# Shaping a nanobody against a hydrogenase maturation protease

A phenylalanine sits in a loop of this hydrogenase maturation protease from an Acidobacteriota bacterium, offering its ring to the side of a nanobody. Around it lies a site made mostly of loops, with both hydrophobic and charged patches.

Target sequence (possibly one domain of the protein): MRTLVGAVGYRNLRDFSAAFSVLDRVAAELRPGTPASELYDKSDHRRIKTEDGEIVLEDVSYNPVAVVQWLQALPIEERFERVILISSLARGRTPGLVSEYRWDGDVPPDDEVQQAITEAVTGIIALENTIVIGGYFKALPAEVVIIEIEPLDHAFGPELSAPVSAAIAPLAERVRRLAALPAAIDDVVVARLPRRHAEKACTP

Starting nanobody: EVQLVESGGGLVQAGGSLRLSCAASGSIFSFSQVGWYRQAPGKQRVVVASIIGLGKTFYSNSVKGRFTISRDNAKNTVYLQMNSLKPEDTAVYYCWLGGFRGRSYWGQGTQVTVSS

In silico complex, binder last:
């Protein structure tokens, strides 16, 4: 099984960087000696062979249209069967709370897709926009898992808040299982994407 | 694939100004973040300023109000205008591009020395 584990976030915005910390920990646990996320740019550190497949760890915090173009350009044998996207999103939950769901694959109406594309080309990087654009262009597999970490603090600086920092290790273990085990998806609740006007993500 | 070259460092008296430049060998448009880090002698490298997306700027508390980060995508160049320099600003300054397919790129660094 080929799995993409994608981090969406902003470096040096405290809890908005949390997804990179999860990727770093997953990489370190699967490849001991892996350096910190801000120095994690060696090609060998992004691809981890498993017994029956491969796990790809990727920073997908760039232009959502460019992310989708990358996915569309993959040869058939390199396409992912599962995509796990991790982001820190402020939704008024308890800080450090981790929420996960499998996307139901329901692409919103064309006007919302057009808005997601407009936001992407103006430099807004939001997890939902990557999913909406990717779904619209059929660039995503059937198995898309979304993981949200509730932030406490997103001031400028490198350090995670205490509750978000405490969530990293358990989440990294969960992500490793979801990425490696085909059956791990079976207990993930299926849900639709939150609607744009009711759950607008806090982004810088 | 992308190489970064810093320039504009040097020796300056406290209260003075310097402008650092970081020229990239390729397009910087695809990177979600650009920034400047510094490393003082015997200390770890720390971030001082960043641009996120096409325009939001962020500064550490120690440089806020004194330093200004900017980028010129047409010239593939990132700048750091440093005003009201203090001896505490003495460090090697590194340009950084990040957030493109798990890749970060660092320059070689430029020395800034602020005499009292």
């Amino acid at each position: 099984m080929r799995t993409l584990v994608g981090a969406v976030g902003y470096r040096n915005l405290r809890d908005f960087s949390a997804a990179f910390s999860v990727l770093d920990r997953v990489a370190a646990e699967l490849r001991p000696g892996t350096p910190a996320s801000e120095l994690y740019d060696k090609s060998d550190h992004r691809r981890i062979k498993t017994e029956d497949g491969e796990i790809v760890l990727e920073d997908v915090s760039y232009n959502p249209v460019a992310v989708v173009q990358w996915l569309q350009a993959l040869p058939i044998e390199e396409r992912f069967e599962r995509v796990i996207l991790i982001s820190s999103l402020a939704r008024g939950r308890t800080p450090g709370l981790v929420s996960e769901y499998r996307w139901d694959g329901d692409v919103p109406p064309d006007d919302e897709v057009q808005q997601a594309i407009t936001e992407a080309v103006t430099g807004i990087i939001a997890l939902e926009n990557t999913i909406v654009i990717g779904g619209y262009f059929k660039a995503l597999p059937a198995e898309v898992v979304i993981i949200e970490i509730e932030p406490l603090d997103h001031a400028f600086g490198p350090e995670l808040s205490a509750p978000v920092s405490a969530a990293i290790a358990p989440l990294a273990e969960r992500v490793r299982r979801l990425a490696a085990l085909p059956a791990a998806i079976d207990d993930v609740v299926v849900a639709r994407l939150p609607r744009r006007h009711a759950e607008k993500a806090c982004t810088p | 694939e992308v190489q970064l070259v810093e320039s504009g460092g040097g020796l300056v008296q406290a209260g003075g100004s310097l402008r650092l430049s970081c020229a990239a060998s390729g397009s910087i448009f695809s990177f979600s973040q650009v920034g400047w880090y510094r490393q003082a002698p015997g200390k770890q490298r720390v971030v001082v300023a960043s641009i996120i997306g096409l325009g939001k700027t962020f500064y550490s508390n120690s440089v806020k109000g004194r330093f200004t980060i900017s980028r010129d995508n047409a010239k593939n160049t990132v700048y750091l205008q440093m005003n009201s320099l203090k001896p505490e600003d003495t460090a090697v300054y590194y340009c950084w591009l990040g957030g493109f397919r798990g890749r970060s790129y660092w320059g070689q660094g430029t020395q800034v020395t602020v005499s009292s």

Numbering is sequential along each chain and follows no antibody scheme. All structures and binding outcomes here are computer predictions, with nothing measured.

That phenylalanine is target F156, and the nanobody's V47, S50 and F58 rest against it. CDR1 reaches target Y10 and R11, while CDR3 lies by target R46, E58, D59 and Y62. Each round mutates the parent sequence, the best nanobody so far.

## 1. R103S

R103 in CDR3 lies close to the target's R46, another positive charge. With serine there, computed binding goes down, and the variant is set aside.

The model cannot place this variant reliably. Removing an apparent repulsion might seem helpful, and the starting contacts do not explain why it costs binding in the prediction.

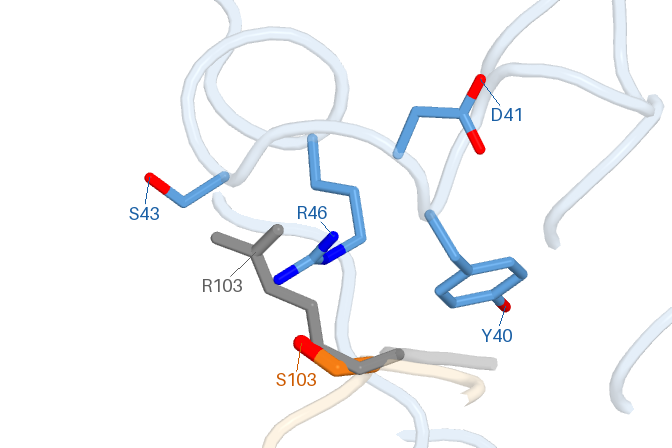
R103S near target Y40, D41, S43 and R46, with the old side chain in gray, the new one in orange and target residues in blue. In every panel, a dashed line is a polar contact in that particular model; a bond that most other predictions lack is treated as absent in the text.

## 2. K56R + F58L

In CDR2, K56 grazes target P204, and F58 rests against target L13 and F156. Together the mutations leave computed binding about level, so the parent sequence stays.

R56 finds no lasting partner, while L58 keeps both hydrophobic contacts. Nanobody S32 also gains a hydrogen bond to the backbone of target S61. Leucine appears able to stand in for the ring, at least in this pairing.

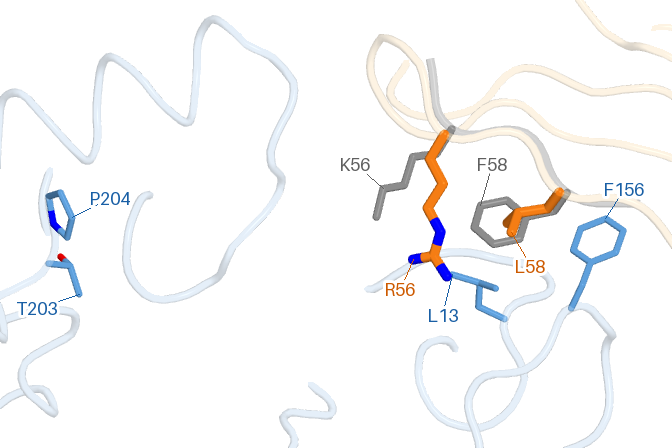
K56R + F58L beside target L13, F156, T203 and P204.

## 3. I52K

I52 in CDR2 nestles against target Y10 and L13. Lysine is predicted to weaken binding sharply and is not kept.

No dependable pose emerges. A likely cause is the cost of pushing a charged amine, which prefers water, between hydrophobic side chains.

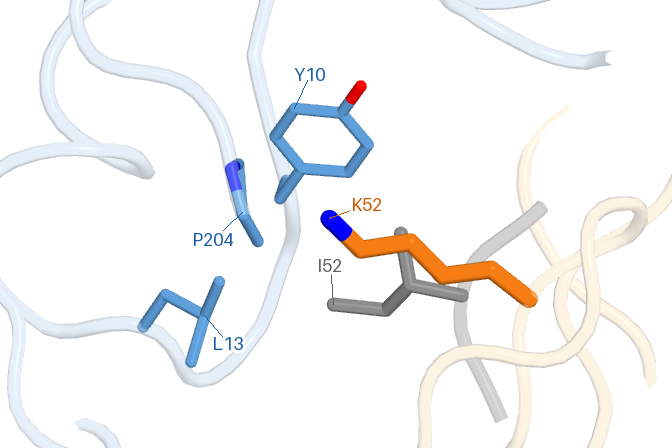
I52K laid onto the parent's pose, with target Y10, L13 and P204.

## 4. G53F + R103M

G53 in CDR2 only brushes target G123, and R103 neighbors target R46. This pair is expected to reduce affinity greatly, and both mutations are dropped.

The variant's placement is uncertain. Losing R103 was already unfavorable in round 1, so the drop cannot be pinned on the new phenylalanine.

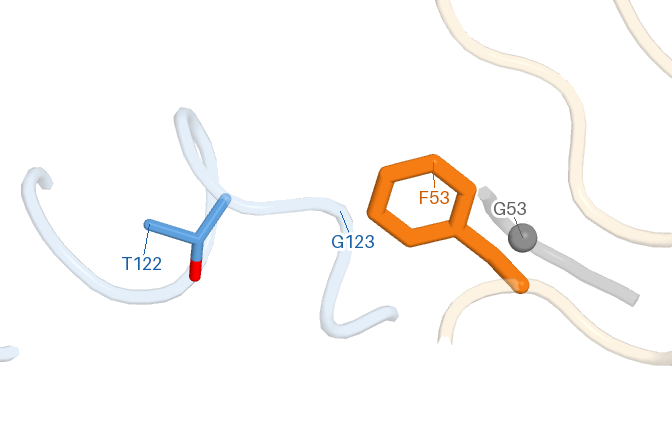
G53F beside target T122 and G123.

## 5. Y59V

Y59 in CDR2 makes only glancing contact with target F156. Computed binding goes up with valine, and Y59V enters the parent sequence.

V59 touches F156 just as lightly, so the contacts do not account for the gain. Valine favors β-strands and might help support neighboring F58, but that is conjecture.

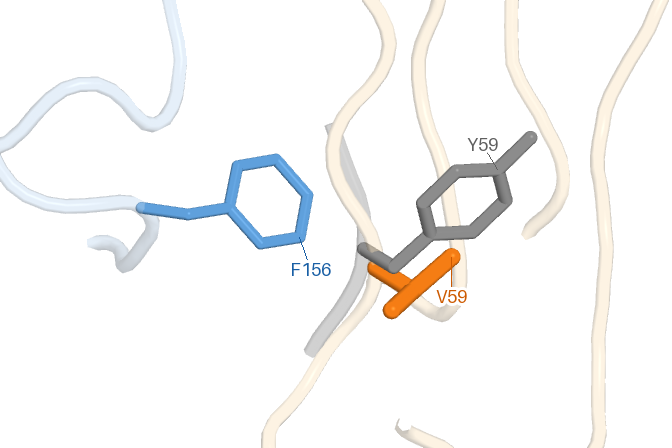
Y59V near target F156.

## 6. L54M + R101D

L54 in CDR2 leans on target T122. R101 in CDR3 forms a salt bridge with target E58 and lies against target Y62 and W70. Computed binding goes down steeply, and the parent sequence is unchanged.

The model settles on no clear pose. Reversing a charge next to a glutamate is the likelier culprit, though this round cannot separate the two mutations.

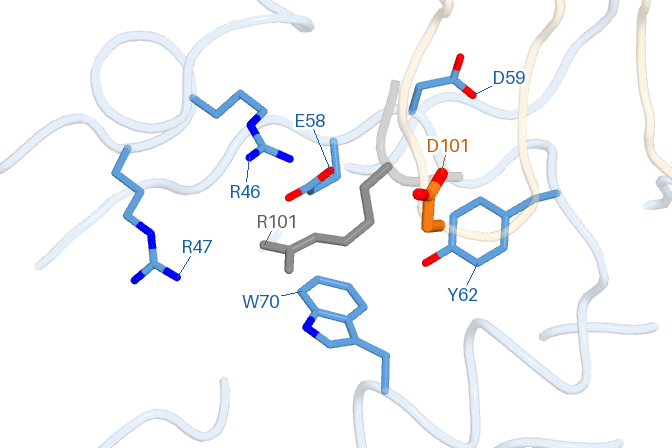
R101D laid onto the parent's pose, among target R46, E58, D59, Y62 and W70.

## 7. L54I

Here the nanobody's L54, which contacts target T122, changes alone. Predicted binding hardly moves, and the parent sequence keeps leucine.

I54 makes the same contact. The two side chains match in size and hydrophobicity, and the different branching seems to matter little.

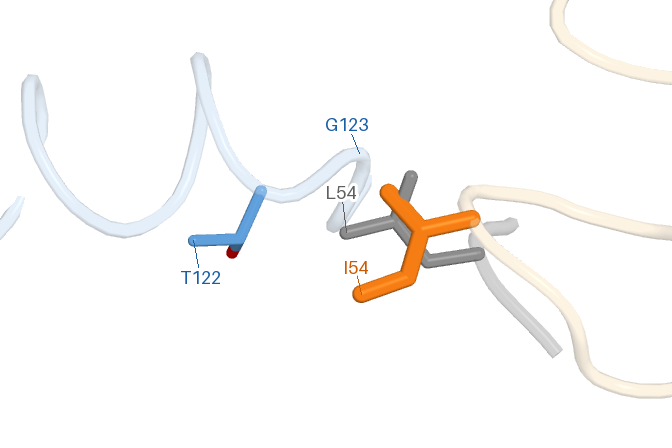
L54I beside target T122 and G123.

## 8. K56I

In the current parent sequence, K56 lies along target P204 and hydrogen-bonds to its backbone. Isoleucine is predicted to weaken binding and is rejected.

I56 loses steady contact with the target. It lacks both lysine's reach and its hydrogen-bond donor, which may explain the loss. Arginine also lacked contact in round 2 without an evident cost, but that was in a pair, on a parent where K56 was hardly engaged.

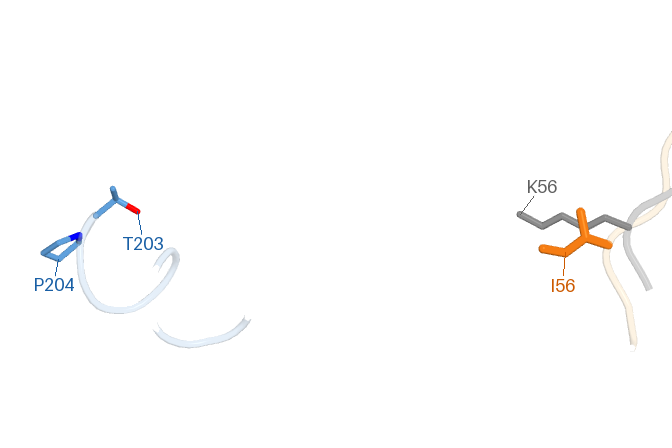
K56I near target T203 and P204.

## 9. F58W + G99D

Nanobody F58 now contacts target L13, F156 and P204, while G99 in CDR3 skims target D59 and Y62. A large fall in computed binding follows, and neither mutation is retained.

There is no trustworthy pose to inspect. Tryptophan may be too bulky, or the aspartate may repel target D59 and restrict a flexible loop. Either could be enough.

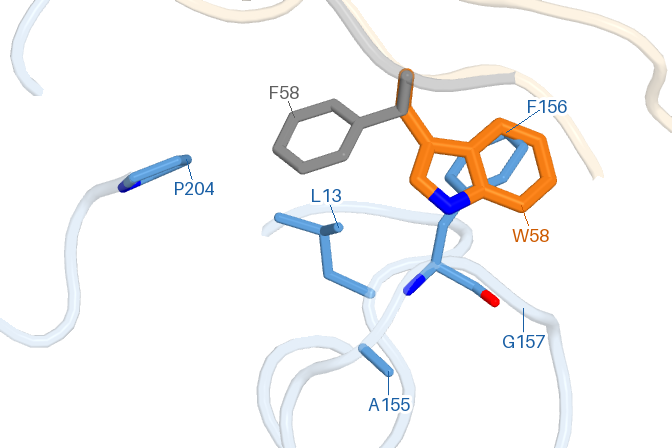
F58W laid onto the parent's pose, with target L13, A155, F156, G157 and P204.

## 10. R101D

R101, which pairs with target E58 and rests on target Y62 and W70, is now the only residue changed. Aspartate is expected to reduce affinity severely, so arginine stays.

Again the model cannot position the nanobody with confidence. Aspartate probably turns attraction into repulsion and is too short to replace arginine's packing. This mutation is sufficient to explain round 6, leaving the effect of L54M unknown.

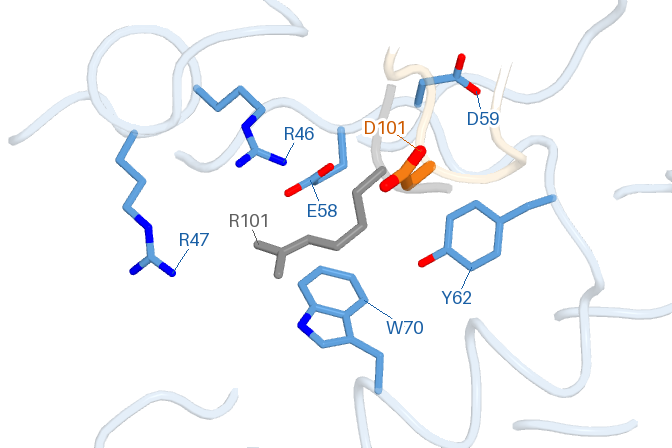
R101D laid onto the parent's pose, facing target R46, R47, E58, D59, Y62 and W70.

## 11. G53L

Nanobody G53 has no side chain and only just reaches target G123. Leucine is predicted to strengthen binding, and G53L joins Y59V in the parent sequence.

L53 settles against G123, and neighboring L54 now contacts target G123 and I124. Nanobody R101 gains a backbone-to-backbone hydrogen bond with target D59, although I52 loses its contact with target L13. A target glycine leaves room at the surface, which leucine plausibly fills.

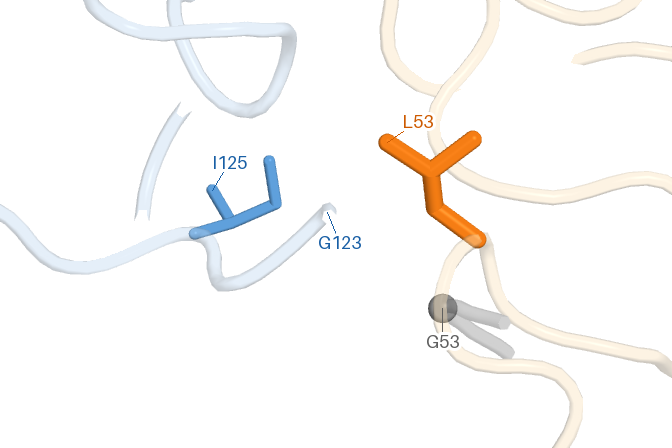
G53L beside target G123 and I125.

## 12. L54F

L54 in CDR2 now sits against target G123 and I124. With phenylalanine, computed binding goes down markedly, and the mutation is discarded.

F54 keeps G123 but loses I124, and a new contact between nanobody S60 and target F156 does not compensate. Since leucine and isoleucine both fit here, the rigid ring is probably the wrong size or shape.

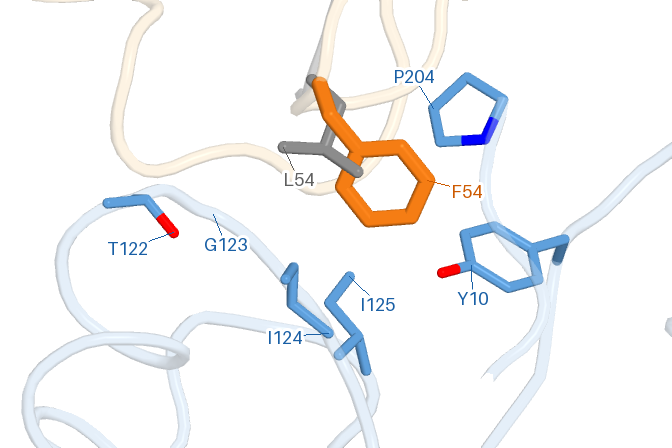
L54F among target Y10, T122, G123, I124 and I125.

## 13. F58E

The nanobody's F58 covers target L13 and F156. Glutamate is expected to reduce affinity, and the parent sequence stands.

The new side chain still touches F156 but gives up L13. Nanobody I52 regains target L13, while L53 shifts from target G123 to Y10. A carboxylate seems poorly suited to a hydrophobic patch that accepts phenylalanine or leucine.

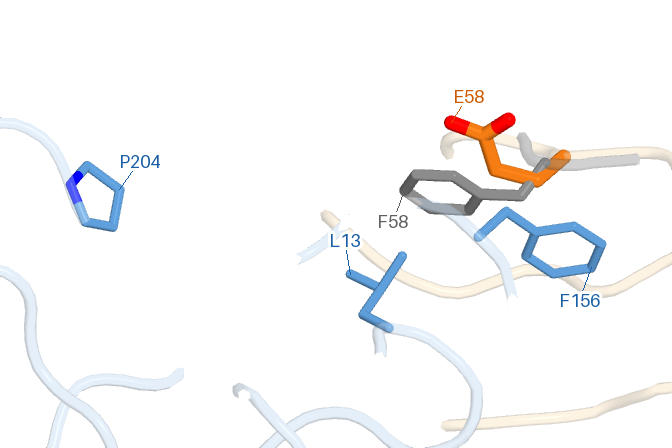
F58E beside target L13, F156 and P204.

## 14. L54I + G102S

L54 contacts target G123 and I124. G102 in CDR3 uses its backbone to hydrogen-bond with target Y40 and the backbone of target D44. Computed binding goes up, and both mutations pass into the parent sequence.

I54 preserves leucine's contacts. S102 keeps the bond to Y40 and packs against that residue. It loses the D44 bond, but its hydroxyl reaches the backbone of target L57 and D59. These bonds, and the neutral result for L54I in round 7, point toward serine as the source of the gain, though neither mutation is tested alone on this parent.

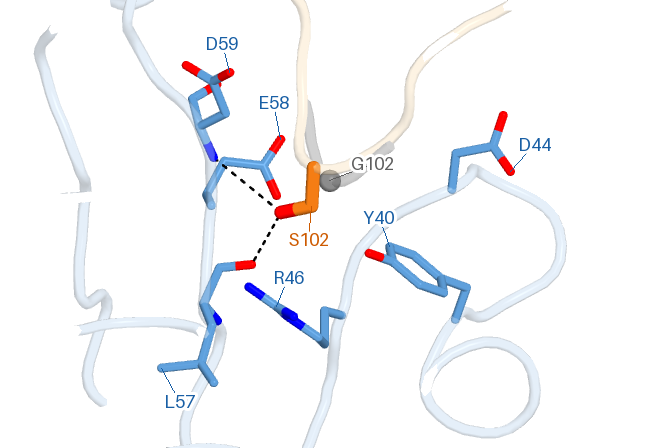
G102S among target Y40, D44, R46, L57, E58 and D59.

## 15. L53G + F58M

In CDR2, L53 rests on target G123, and F58 on target L13, F156 and P204. The combination is predicted to weaken binding substantially and is not carried forward.

G53 scarcely reaches G123, and M58 keeps L13 and F156 but loses P204. Despite some new packing nearby, the hydrogen bonds from nanobody S32 to target S61 and from R101 to target D59 disappear. Undoing round 11 probably contributes, but methionine's share is unresolved.

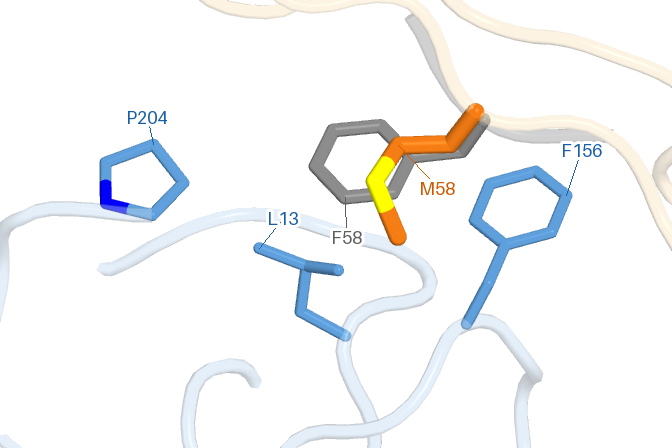
F58M beside target L13, F156 and P204.

## 16. L53E + Y105K

L53 contacts target G123, and Y105 in CDR3 hydrogen-bonds to target D44. Computed binding goes down, leaving the parent sequence in place.

E53 packs against target Y10 and I125, with hydrogen bonds to Y10 and the I125 backbone. However, nanobody I54 loses target G123 and I124, and G99 replaces R101 in bonding to target D59. K105 gives up D44 and lies near the positive target R11. Disturbed packing and charge repulsion could each outweigh the new bonds.

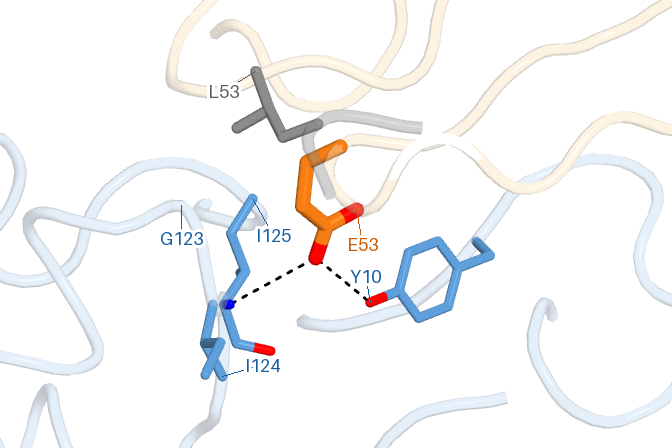
L53E among target Y10, G123, I124 and I125.

## 17. L53G + F58Y

Nanobody L53 again starts against target G123, and F58 against target L13, F156 and P204. This pair is expected to reduce affinity and is not adopted.

G53 only grazes target Y10 and G123, while Y58 holds L13 and F156 but not P204. The decline is milder than in round 15, which shares L53G, suggesting that tyrosine suits position 58 better than methionine does.

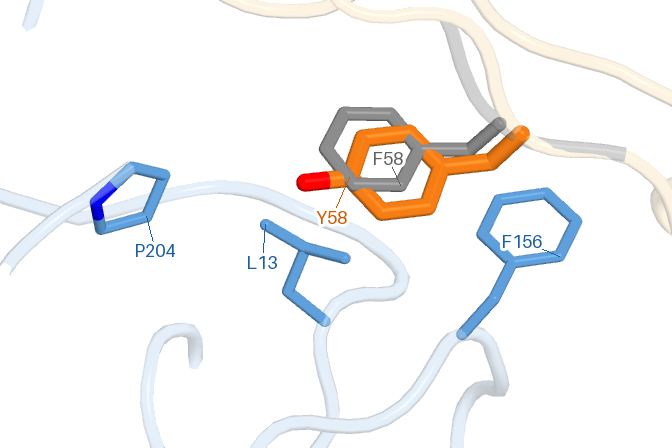
F58Y beside target L13, F156 and P204.

## The resulting design

The best design comes from round 14 and carries G53L + L54I + Y59V + G102S. Its computed binding is far above that of the start, and its interface is modelled with confidence.

Final nanobody: EVQLVESGGGLVQAGGSLRLSCAASGSIFSFSQVGWYRQAPGKQRVVVASIILIGKTFVSNSVKGRFTISRDNAKNTVYLQMNSLKPEDTAVYYCWLGGFRSRSYWGQGTQVTVSS

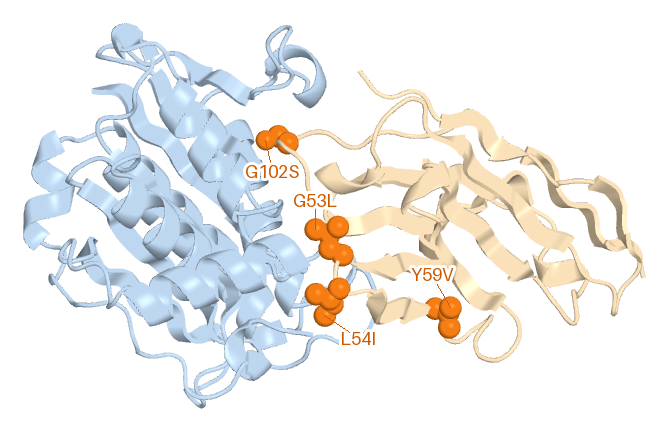
The whole final complex, with the target in pale blue, the nanobody in pale orange and the side chains that differ from the start as orange spheres.

## What this target wants

The predictions favor hydrophobic side chains of moderate size across CDR2. I52 contacts target Y10 and P204, L53 and I54 cover target G123 and I124, and F58 spans target L13, F156 and P204. K56 adds a hydrogen bond to the P204 backbone, and valine is preferred to tyrosine at 59 for reasons that remain unclear.

In CDR3, they favor polar residues that complement the target's acids and backbone. R101 lies against target H45 and E58 and bonds to the backbone of S43 and D59, while the small hydroxyl of S102 reaches target L57 and D59. R103 ends up in a salt bridge with target D44, which also accepts a hydrogen bond from Y105. Nanobody Q33, Y37, V47, S50, W96 and F100 hold their contacts from start to finish, though no round tests them.

The clearest things to avoid, according to the predictions, are lysine at 52, an acid at 58 or 101, phenylalanine at 54, and a glycine that leaves position 53 empty. Isoleucine at 56 and serine at 103 are also disfavored.